# Side-chain replacements in a minibinder against a Halanaerobium nuclease

The target was a PD-(D/E)XK nuclease superfamily protein from Halanaerobium, or possibly one domain of it.

Target sequence: MTEAEMVKICYDKFKVNNNYKNIIREVPFLSRSIDMVLVTHKNEIVSIEFKLKNWKQAIKQALDHKNGADRAYICMPEPPTGFNKLFIEELKERGIGLIEFNPADDAINFIIEAEKNDNRWFPNINSLKDIVNRIANKKIFAI

Starting binder sequence: QPVYYDFRKGPGPKEARKEIYIVQLESLMRNLREVIEKGGPPSDAIRIIDKILEVYDQLVKLQ

The predicted pose of the binder on its target:
């Protein structure tokens, strides 16, 4: 299974559960692209980084997302040996959430809740918020 | 019903990315002006300038 296939399956599941008013993929943010952004009905911006294996890189990317997102998640399939203890410890220490993807039945489970990012420096939040608002208000990119 | 968008699709991914980078630059420039007007610390202004340069570099690479 490829990363792109996992992203598509998760997108389709997020679409049908109606918990989000916007779902945006591959969002340009600073020098990066965020794999997926979810916008809640309370206007919380939730980022998700998808990785199949490399949890160290996933944390690095999710920390970059915390510059602008209210909550940051990583979505990964559980390895045969289970999730690395250091990975779980880093997630909890940094307030990054974890979504487990099960490739056998395409189930997704939120197994660690992301902490609300208490950004002390509002310009990063405002920049991502402006991007999300542009996409949501114009709908010109949805064609 | 959520609004879906995927920057890999639509009427040209480069043009869509350019527009979003321009939105980011506008937002960052507004924030820079606000920090200066409110007498914020110079370190905050420098951080915003660094992010402006970061986004500008991305926009130039799309050319």
């Amino acid at each position: 299974m490829t990363e792109a296939e996992m992203v598509k399956i998760c997108y389709d599941k997020f679409k049908v559960n109606n918990n989000y008013k916007n779902i945006i993929r591959e969002v340009p943010f600073l020098s990066r692209s965020i794999d997926m952004v979810l916008v809640t009905h309370k206007n919380e911006i939730v980022s998700i980084e998808f990785k199949l294996k490399n949890w160290k890189q996933a944390i690095k990317q999710a920390l970059d997302h915390k510059n602008g997102a209210d909550r940051a998640y990583i979505c990964m399939p559980e390895p045969p040996t289970g999730f690395n203890k250091l990975f779980i410890e880093e997630l909890k220490e940094r307030g990054i959430g974890l979504i487990e993807f099960n490739p056998a039945d395409d189930a997704i489970n939120f197994i660690i809740e992301a902490e609300k990012n208490d950004n002390r420096w509002f310009p990063n939040i405002n920049s991502l918020k402006d991007i999300v608002n542009r996409i949501a208000n114009k709908k010109i990119f949805a064609i | 019903q959520p609004v879906y968008y995927d920057f890999r699709k639509g009427p040209g991914p480069k043009e869509a990315r350019k527009e979003i980078y321009i939105v980011q630059l506008e937002s960052l420039m507004r924030n820079l002006r606000e920090v200066i007007e409110k007498g914020g610390p110079p370190s905050d202004a420098i951080r915003i300038i660094d992010k402006i340069l970061e986004v500008y570099d991305q926009l130039v690479k799309l050319q």

All structures and binding outcomes described here came from computation, and none from experiment.

## The binder's strand and flanking helices

The first design combined Y5W and E54Q. Tyr5, in the binder's strand, paired its backbone with target Ile23 and Arg25 and rested against Ile135 and Phe141, while Glu54, in the second helix, hydrogen-bonded to target Ser31. The predicted result was a loss in affinity, and the starting binder was kept. The variant could not be placed reliably, so its contacts were unknown. The larger ring may have crowded the site, or the neutral amide may have suited Ser31 less well.

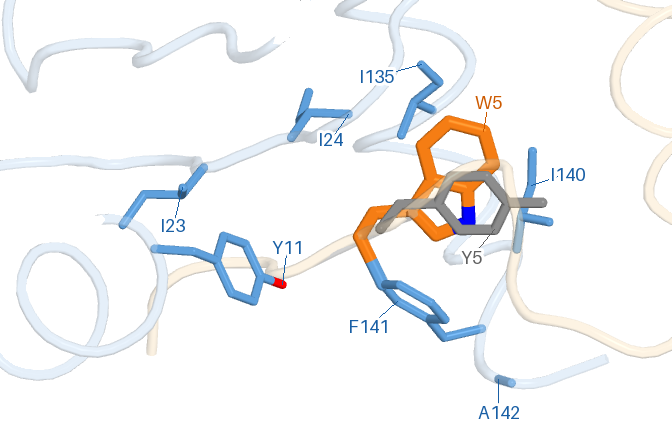
Y5W near target Ile23, Ile135 and Phe141, with the old side chain gray, the new one orange and target residues blue. Dashes in these pictures mark polar contacts in a single prediction; the discussion ignores those that don't recur across predictions.

Y4R and L28I came next. Strand residue Tyr4 lay against target Tyr11, and Leu28, in the first helix, only grazed target Ser127. Computed binding was essentially unaltered, and neither replacement was adopted. With no dependable model of the complex, the tie said little about either position.

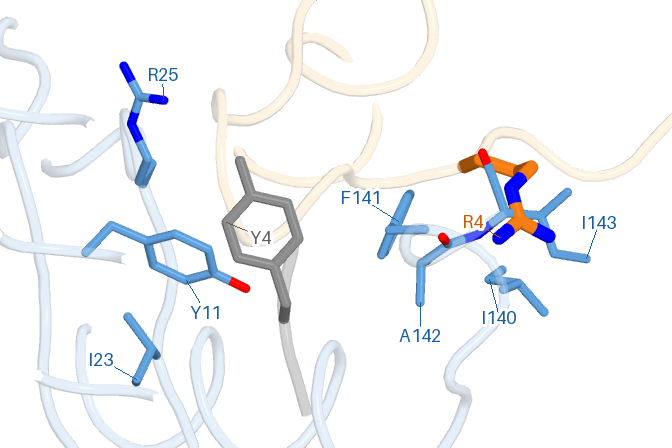
Y4R near target Tyr11, Ile23 and Arg25, with the variant laid onto the earlier design's pose.

Another design paired S27H with D44F. Ser27, in the first helix, hydrogen-bonded to target Asp130, whereas Asp44, in the second, made only marginal contact with target Trp121. The pair loosened the binder's predicted hold and was dropped. Its position on the target was uncertain, although histidine might plausibly have been too large to reproduce serine's hydrogen bond.

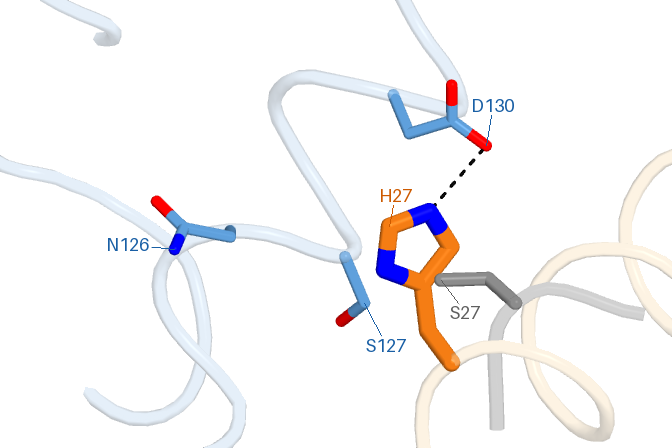
S27H beside target Asn126, Ser127 and Asp130.

F7Y and A16T each added a hydroxyl. Phe7, in the loop after the strand, made a backbone hydrogen bond with target Arg25 and nestled among Ile24, Glu26, Val27, Pro28 and Ile135. Ala16, in the first helix, touched target Phe141. This design was expected to associate less readily than the starting binder and was set aside. No trustworthy arrangement emerged, but either hydroxyl could have been costly in these largely nonpolar surroundings.

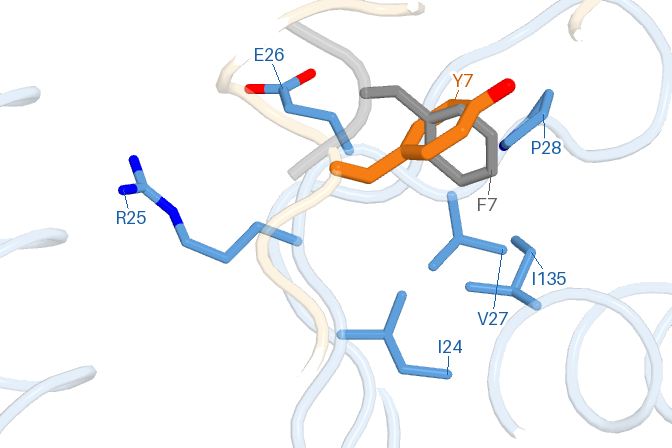
F7Y among target Ile24, Glu26, Val27, Pro28 and Ile135.

R8L was then tried with Q24M. Loop residue Arg8 touched target Glu26 and lay near the like charge of Arg25. Gln24, in the first helix, hydrogen-bonded to the target backbone at Pro28 and Leu30 and contacted Phe29 and Ile131. The predicted advantage stayed with the starting binder. The variant's contacts were unresolved, but methionine cannot donate glutamine's hydrogen bonds, a loss that may have outweighed any relief of repulsion.

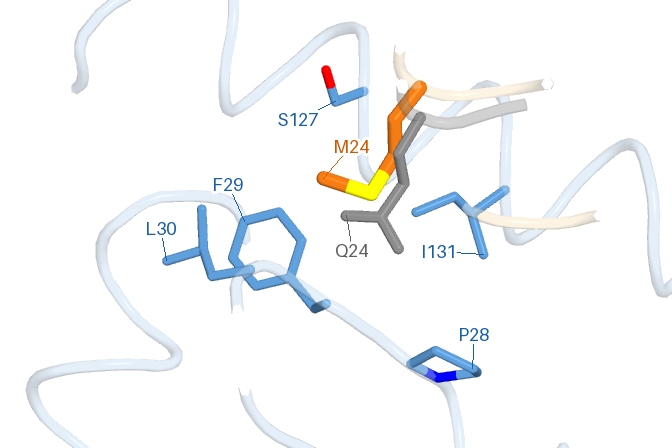
Q24M near target Pro28, Phe29, Leu30 and Ile131.

## Strand pairing and charged side chains

Y5W returned, this time with D6N. Tyr5 leaned on target Ile135 and Phe141, and its strand neighbour Asp6 formed a salt bridge with target Arg25. The change was modelled as affinity-reducing and was not kept. No bound geometry could be trusted. Both designs containing Trp5 had now fared worse, which cast suspicion on its bulk, though removing the charge opposite Arg25 could also have explained this result.

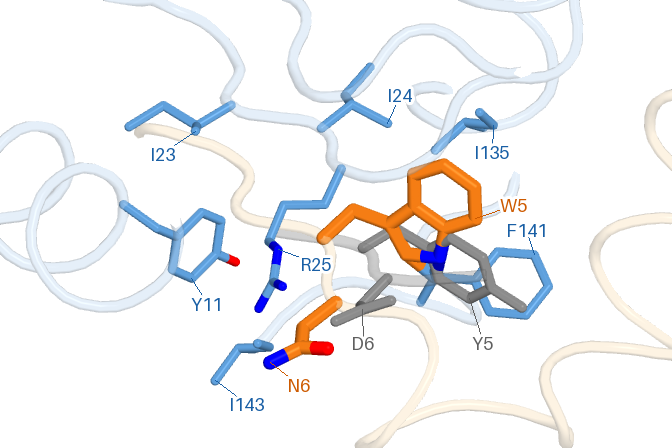
Y5W and D6N near target Ile23, Arg25, Ile135 and Phe141.

V3P was tested alone. Val3 joined the binder's strand to the target through backbone hydrogen bonds with Lys21 and Ile23. Affinity was predicted to fall, and valine stayed. Although the complex was poorly defined, the chemistry suggested a reason: proline lacks an amide hydrogen and restricts the backbone, so it probably disrupted the pairing.

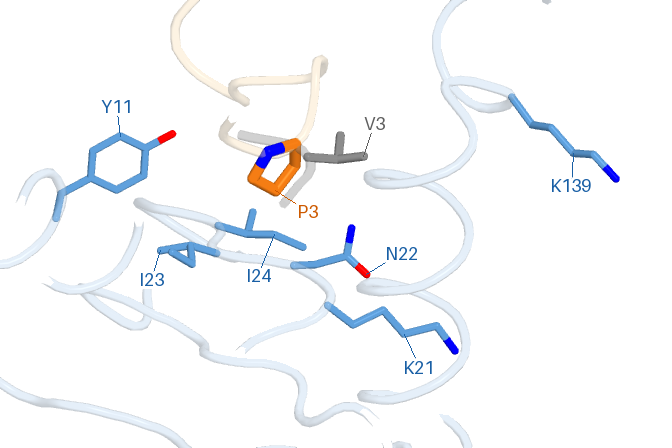
V3P alongside target Lys21, Asn22 and Ile23.

D6A and R8F removed the charges of Asp6, which bridged to target Arg25, and Arg8, which touched target Glu26. Computed binding was weaker, and the design was discarded without yielding a reliable structure. Every design that neutralized either position had lost ground, consistent with this charged patch preferring charged partners, but none tested one position alone.

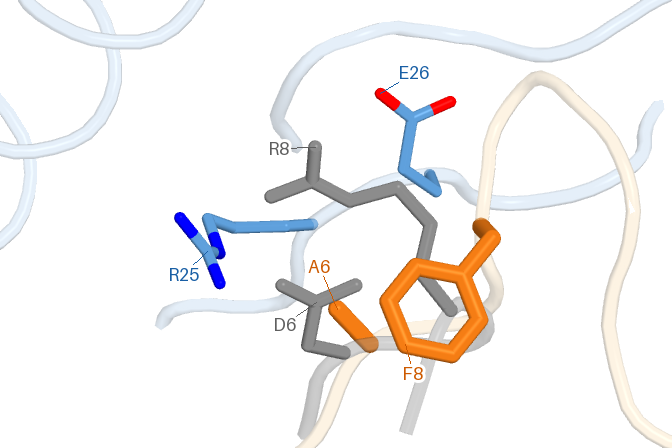
D6A and R8F opposite target Arg25 and Glu26.

K51R and Q58R placed arginines on the second helix, where Lys51 lay against target Leu30 and Trp121, and Gln58 against target Ser31. The modelled hold was looser, so the starting binder remained the best design so far. The variant had no well-determined placement, and poor accommodation of the broad guanidinium groups was only a possible explanation.

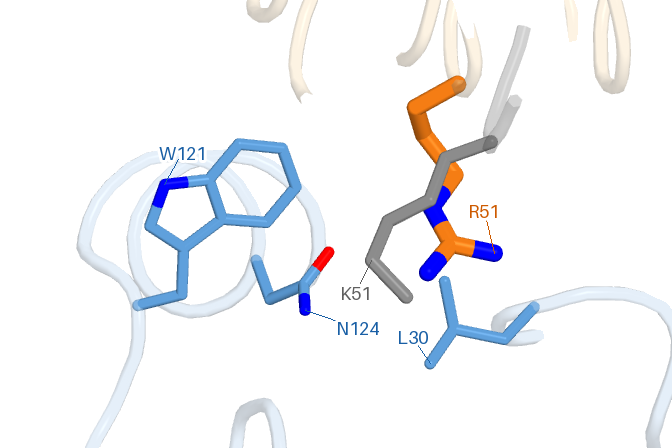
K51R near target Leu30, Trp121 and Asn124.

## Nonpolar contacts of the loop, strand and first helix

F7M was combined with L28F. Phe7 occupied the target surface running from Ile24 to Pro28 and across to Ile135, while Leu28 scarcely reached target Ser127. This design was expected to associate far more readily and became the best design so far. Met7 retained the backbone bond to target Arg25 and touched Glu26, Ile135 and Phe141. Phe28 now reached target Leu30 and Pro123 as well as Ser127. A flexible chain may have fitted the first site better, and a larger ring may have filled empty space at the second, but their contributions could not be separated.

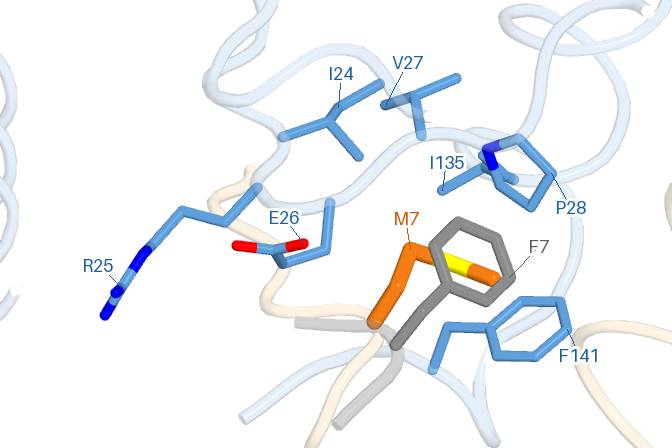
F7M among target Arg25, Glu26, Ile135 and Phe141.

On this new background came Y4I and V23L. Tyr4 now lay along target Lys15 and Ile23 and hydrogen-bonded to the Lys15 backbone. Val23, in the first helix, touched target Asp130, Ile131 and Arg134. The predicted comparison favored the best design so far, which was retained. Ile4 added contact with target Tyr11 but could not form the hydrogen bond, and Leu23 kept valine's partners. Elsewhere, binder Ile20 lost contact with target Ile135, and binder Gln24 lost its bond to target Pro28, suggesting that the first helix sat less well.

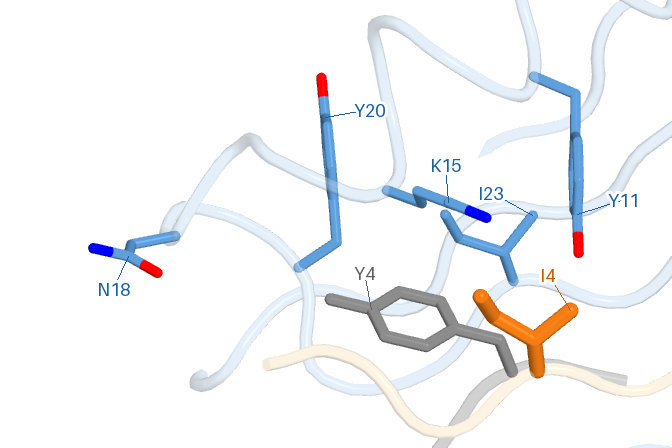
Y4I near target Tyr11, Lys15 and Ile23.

V3L and Y4W enlarged adjacent strand residues. Val3 was paired with target Lys21 and Ile23, and Tyr4 contacted target Lys15 and Ile23. The change was computed to be roughly affinity-neutral and was not carried forward. The binder nevertheless shifted: Leu3 brushed target Ile140 and Phe141, Trp4 settled on Ile140, and binder Tyr5 lost its backbone pairing with target Ile23 and Arg25. New contacts, including binder Ala16 with target Ile140, may have compensated.

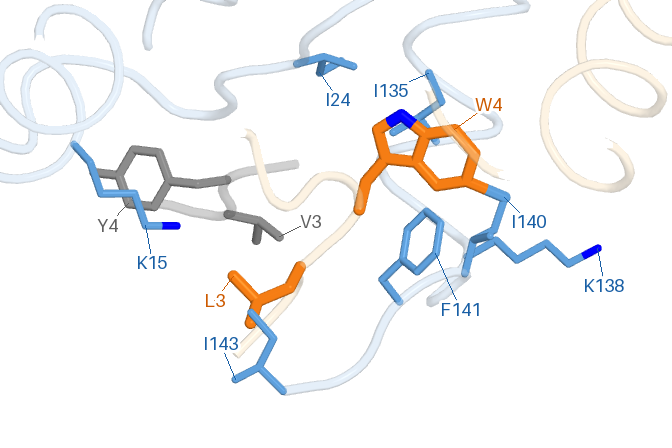
V3L and Y4W near target Lys15, Ile140 and Phe141, with the old binder laid onto the new pose.

Y5V was made alone. Besides its strand pairing, Tyr5 at this stage touched target Ile24, Ile135, Ala136, Phe141 and Ala142 and hydrogen-bonded to the backbone of Ile135 and Ala136. The prediction was a gain in affinity, and Val5 was carried forward. It preserved the pairing and the contacts with Ile24, Ile135 and Phe141 while giving up tyrosine's more distant interactions. The contacts alone therefore did not explain the gain. Valine's preference for strand conformations, together with a compact fit, may have done so.

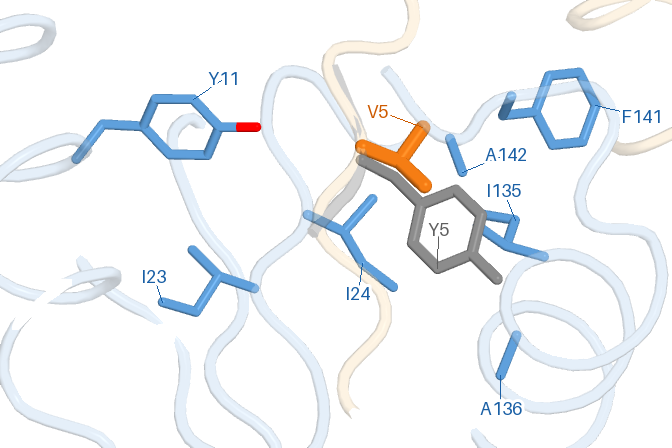
Y5V among target Ile24, Ile135, Ala136 and Phe141.

Y4F and N31S followed. Tyr4 rested on target Lys15 and Ile23, and Asn31, in the first helix, touched target Pro123 and hydrogen-bonded to Asn126. Computed binding was tighter, and both replacements entered the best design so far. Phe4 kept the same partners without a hydroxyl. Ser31 gave up the hydrogen bond but touched target Phe122 as well as Pro123, and binder Glu34 and Val35 also reached Phe122. The smaller residue may have let the helix approach more closely, although neither replacement was tested alone.

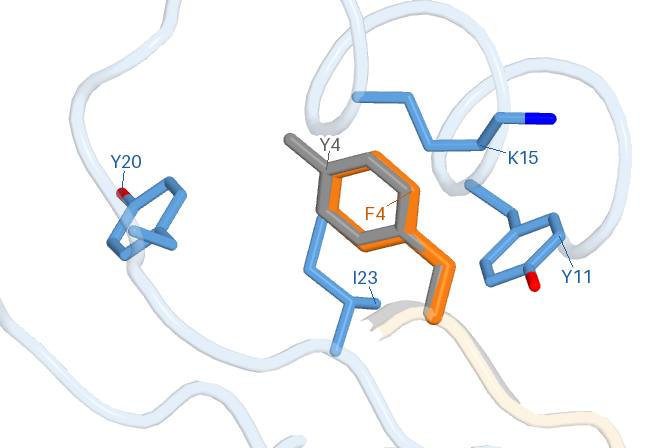
Y4F beside target Tyr11, Lys15 and Ile23.

## The second helix and the patch around target Phe141

Q1N was paired with K51Q. Gln1, at the binder's terminus, had no stable contact with the target, while Lys51 lay against target Leu30 and Trp121. The predicted hold remained about as it was, and the design was not adopted. Asn1 also lacked a steady partner. Gln51 kept Leu30 and hydrogen-bonded to target Trp121 and Asn124, but these bonds brought no evident net benefit, perhaps because they merely replaced bonds to water.

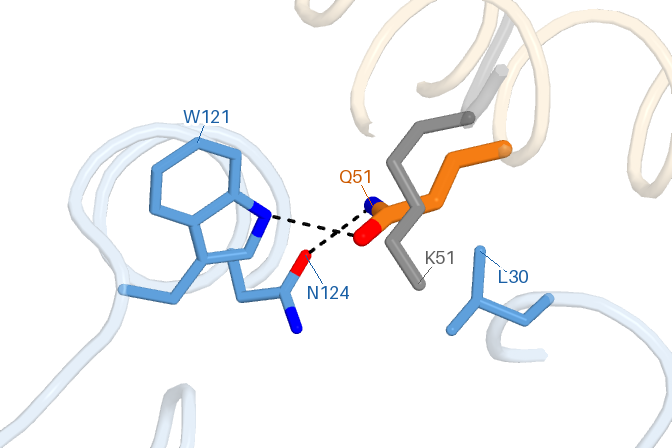
K51Q near target Leu30, Trp121 and Asn124.

I48V shortened a second-helix residue that touched target Trp121 and Pro123. The variant was expected to associate about as readily as the best design so far, and isoleucine was retained. Val48 kept Trp121 but no longer reached Pro123, implying that the latter contact contributed little from this position.

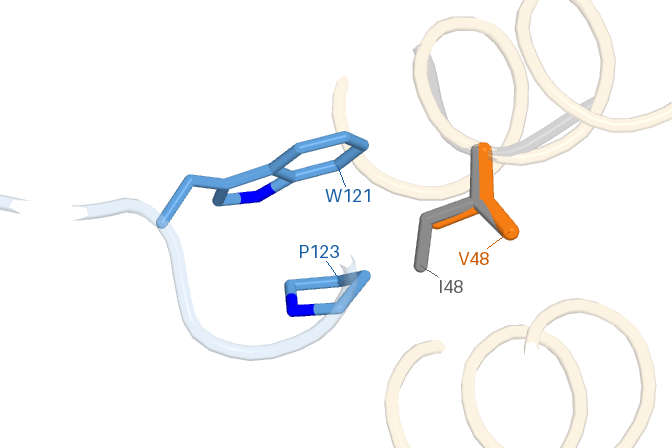
I48V against target Trp121 and Pro123.

K51Q was then revisited with G10V. Lys51 still touched target Leu30 and Trp121, and loop residue Gly10 had no persistent target contact. The predicted advantage went to the variant, which became the best design so far. Val10 reached target Phe141, Gln51 touched Leu30 and hydrogen-bonded to Asn124, and binder Asp44 gained contact with target Trp121. Since K51Q had earlier been part of a tie, the added nonpolar contact at Val10 was the likelier source of the gain, though G10V was never isolated.

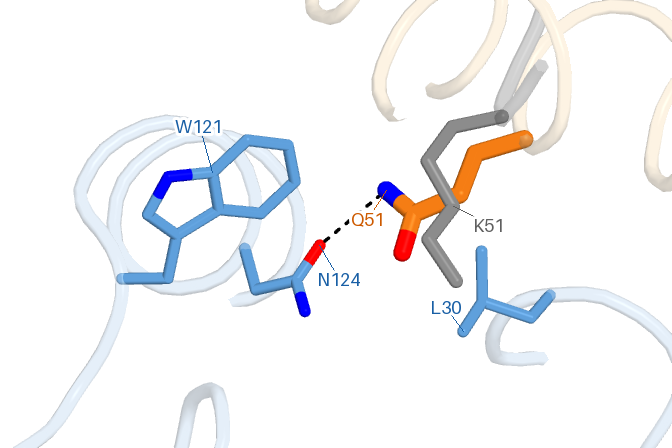
K51Q with target Leu30, Trp121 and Asn124.

V5A trimmed the strand residue that paired with target Ile23 and Arg25, made a backbone hydrogen bond to Tyr11 and leaned on Ile135 and Phe141. The change was modelled as strongly affinity-reducing, and valine was kept. Ala5 maintained the pairing and touched Ile24 and Phe141, but lost Ile135 and the Tyr11 bond. Some second-helix contacts with target Trp121, Leu30 and Ser31 also disappeared. Alanine probably left the site underfilled and the strand less stable, whereas the earlier aromatic residues may have been larger than ideal.

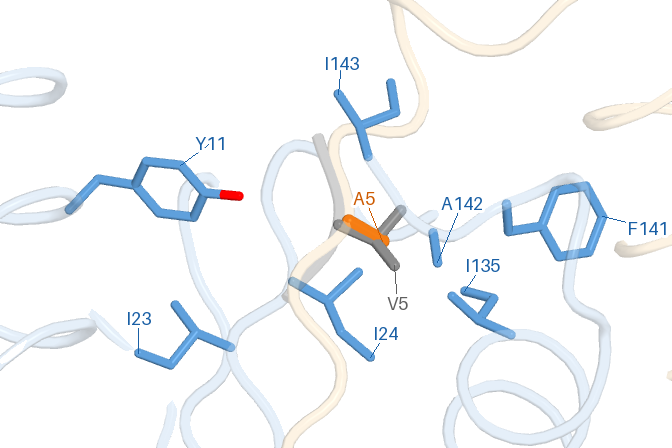
V5A among target Ile23, Ile24, Ile135 and Phe141.

## The interface as a whole

The best design overall carried Y4F, Y5V, F7M, G10V, L28F, N31S and K51Q. It was predicted to bind far better than the starting binder, with a confidently modelled interface.

Final binder sequence: QPVFVDMRKVPGPKEARKEIYIVQLESFMRSLREVIEKGGPPSDAIRIIDQILEVYDQLVKLQ

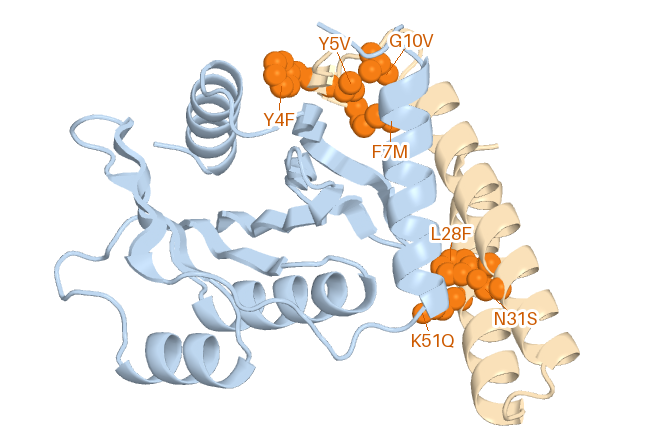
The final complex, with the target pale blue, the binder pale orange and side chains that differ from the start as orange spheres.

The predictions favored a binder strand, spanning positions 3 to 7, paired with the target backbone at Lys21, Ile23 and Arg25. Position 5 had the clearest preference, for a compact, branched side chain against target Ile135 and Phe141. Flexible Met7 and small, nonpolar Val10 covered the same patch, and Phe4 lay on target Lys15 and Ile23. On the first helix, large Phe28 and small Ser31 suited the target surface formed by Leu30, Phe122 and Pro123. Apart from Val5, these choices were supported only in pairs.

The predictions also favored keeping the binder's polar contacts: Asp6 with target Arg25, Arg8 with Glu26, Gln24 with the backbone of Pro28 and Leu30, Ser27 with Asp130, and Glu54 with Ser31. This evidence likewise came from paired replacements. Near target Trp121 the second helix was more tolerant, accepting isoleucine or valine at position 48 and lysine or glutamine at 51. The predictions argued most directly against proline at position 3 and alanine at 5, and more tentatively against tryptophan at 5, added hydroxyls at 7 and 16, and arginines at 51 and 58.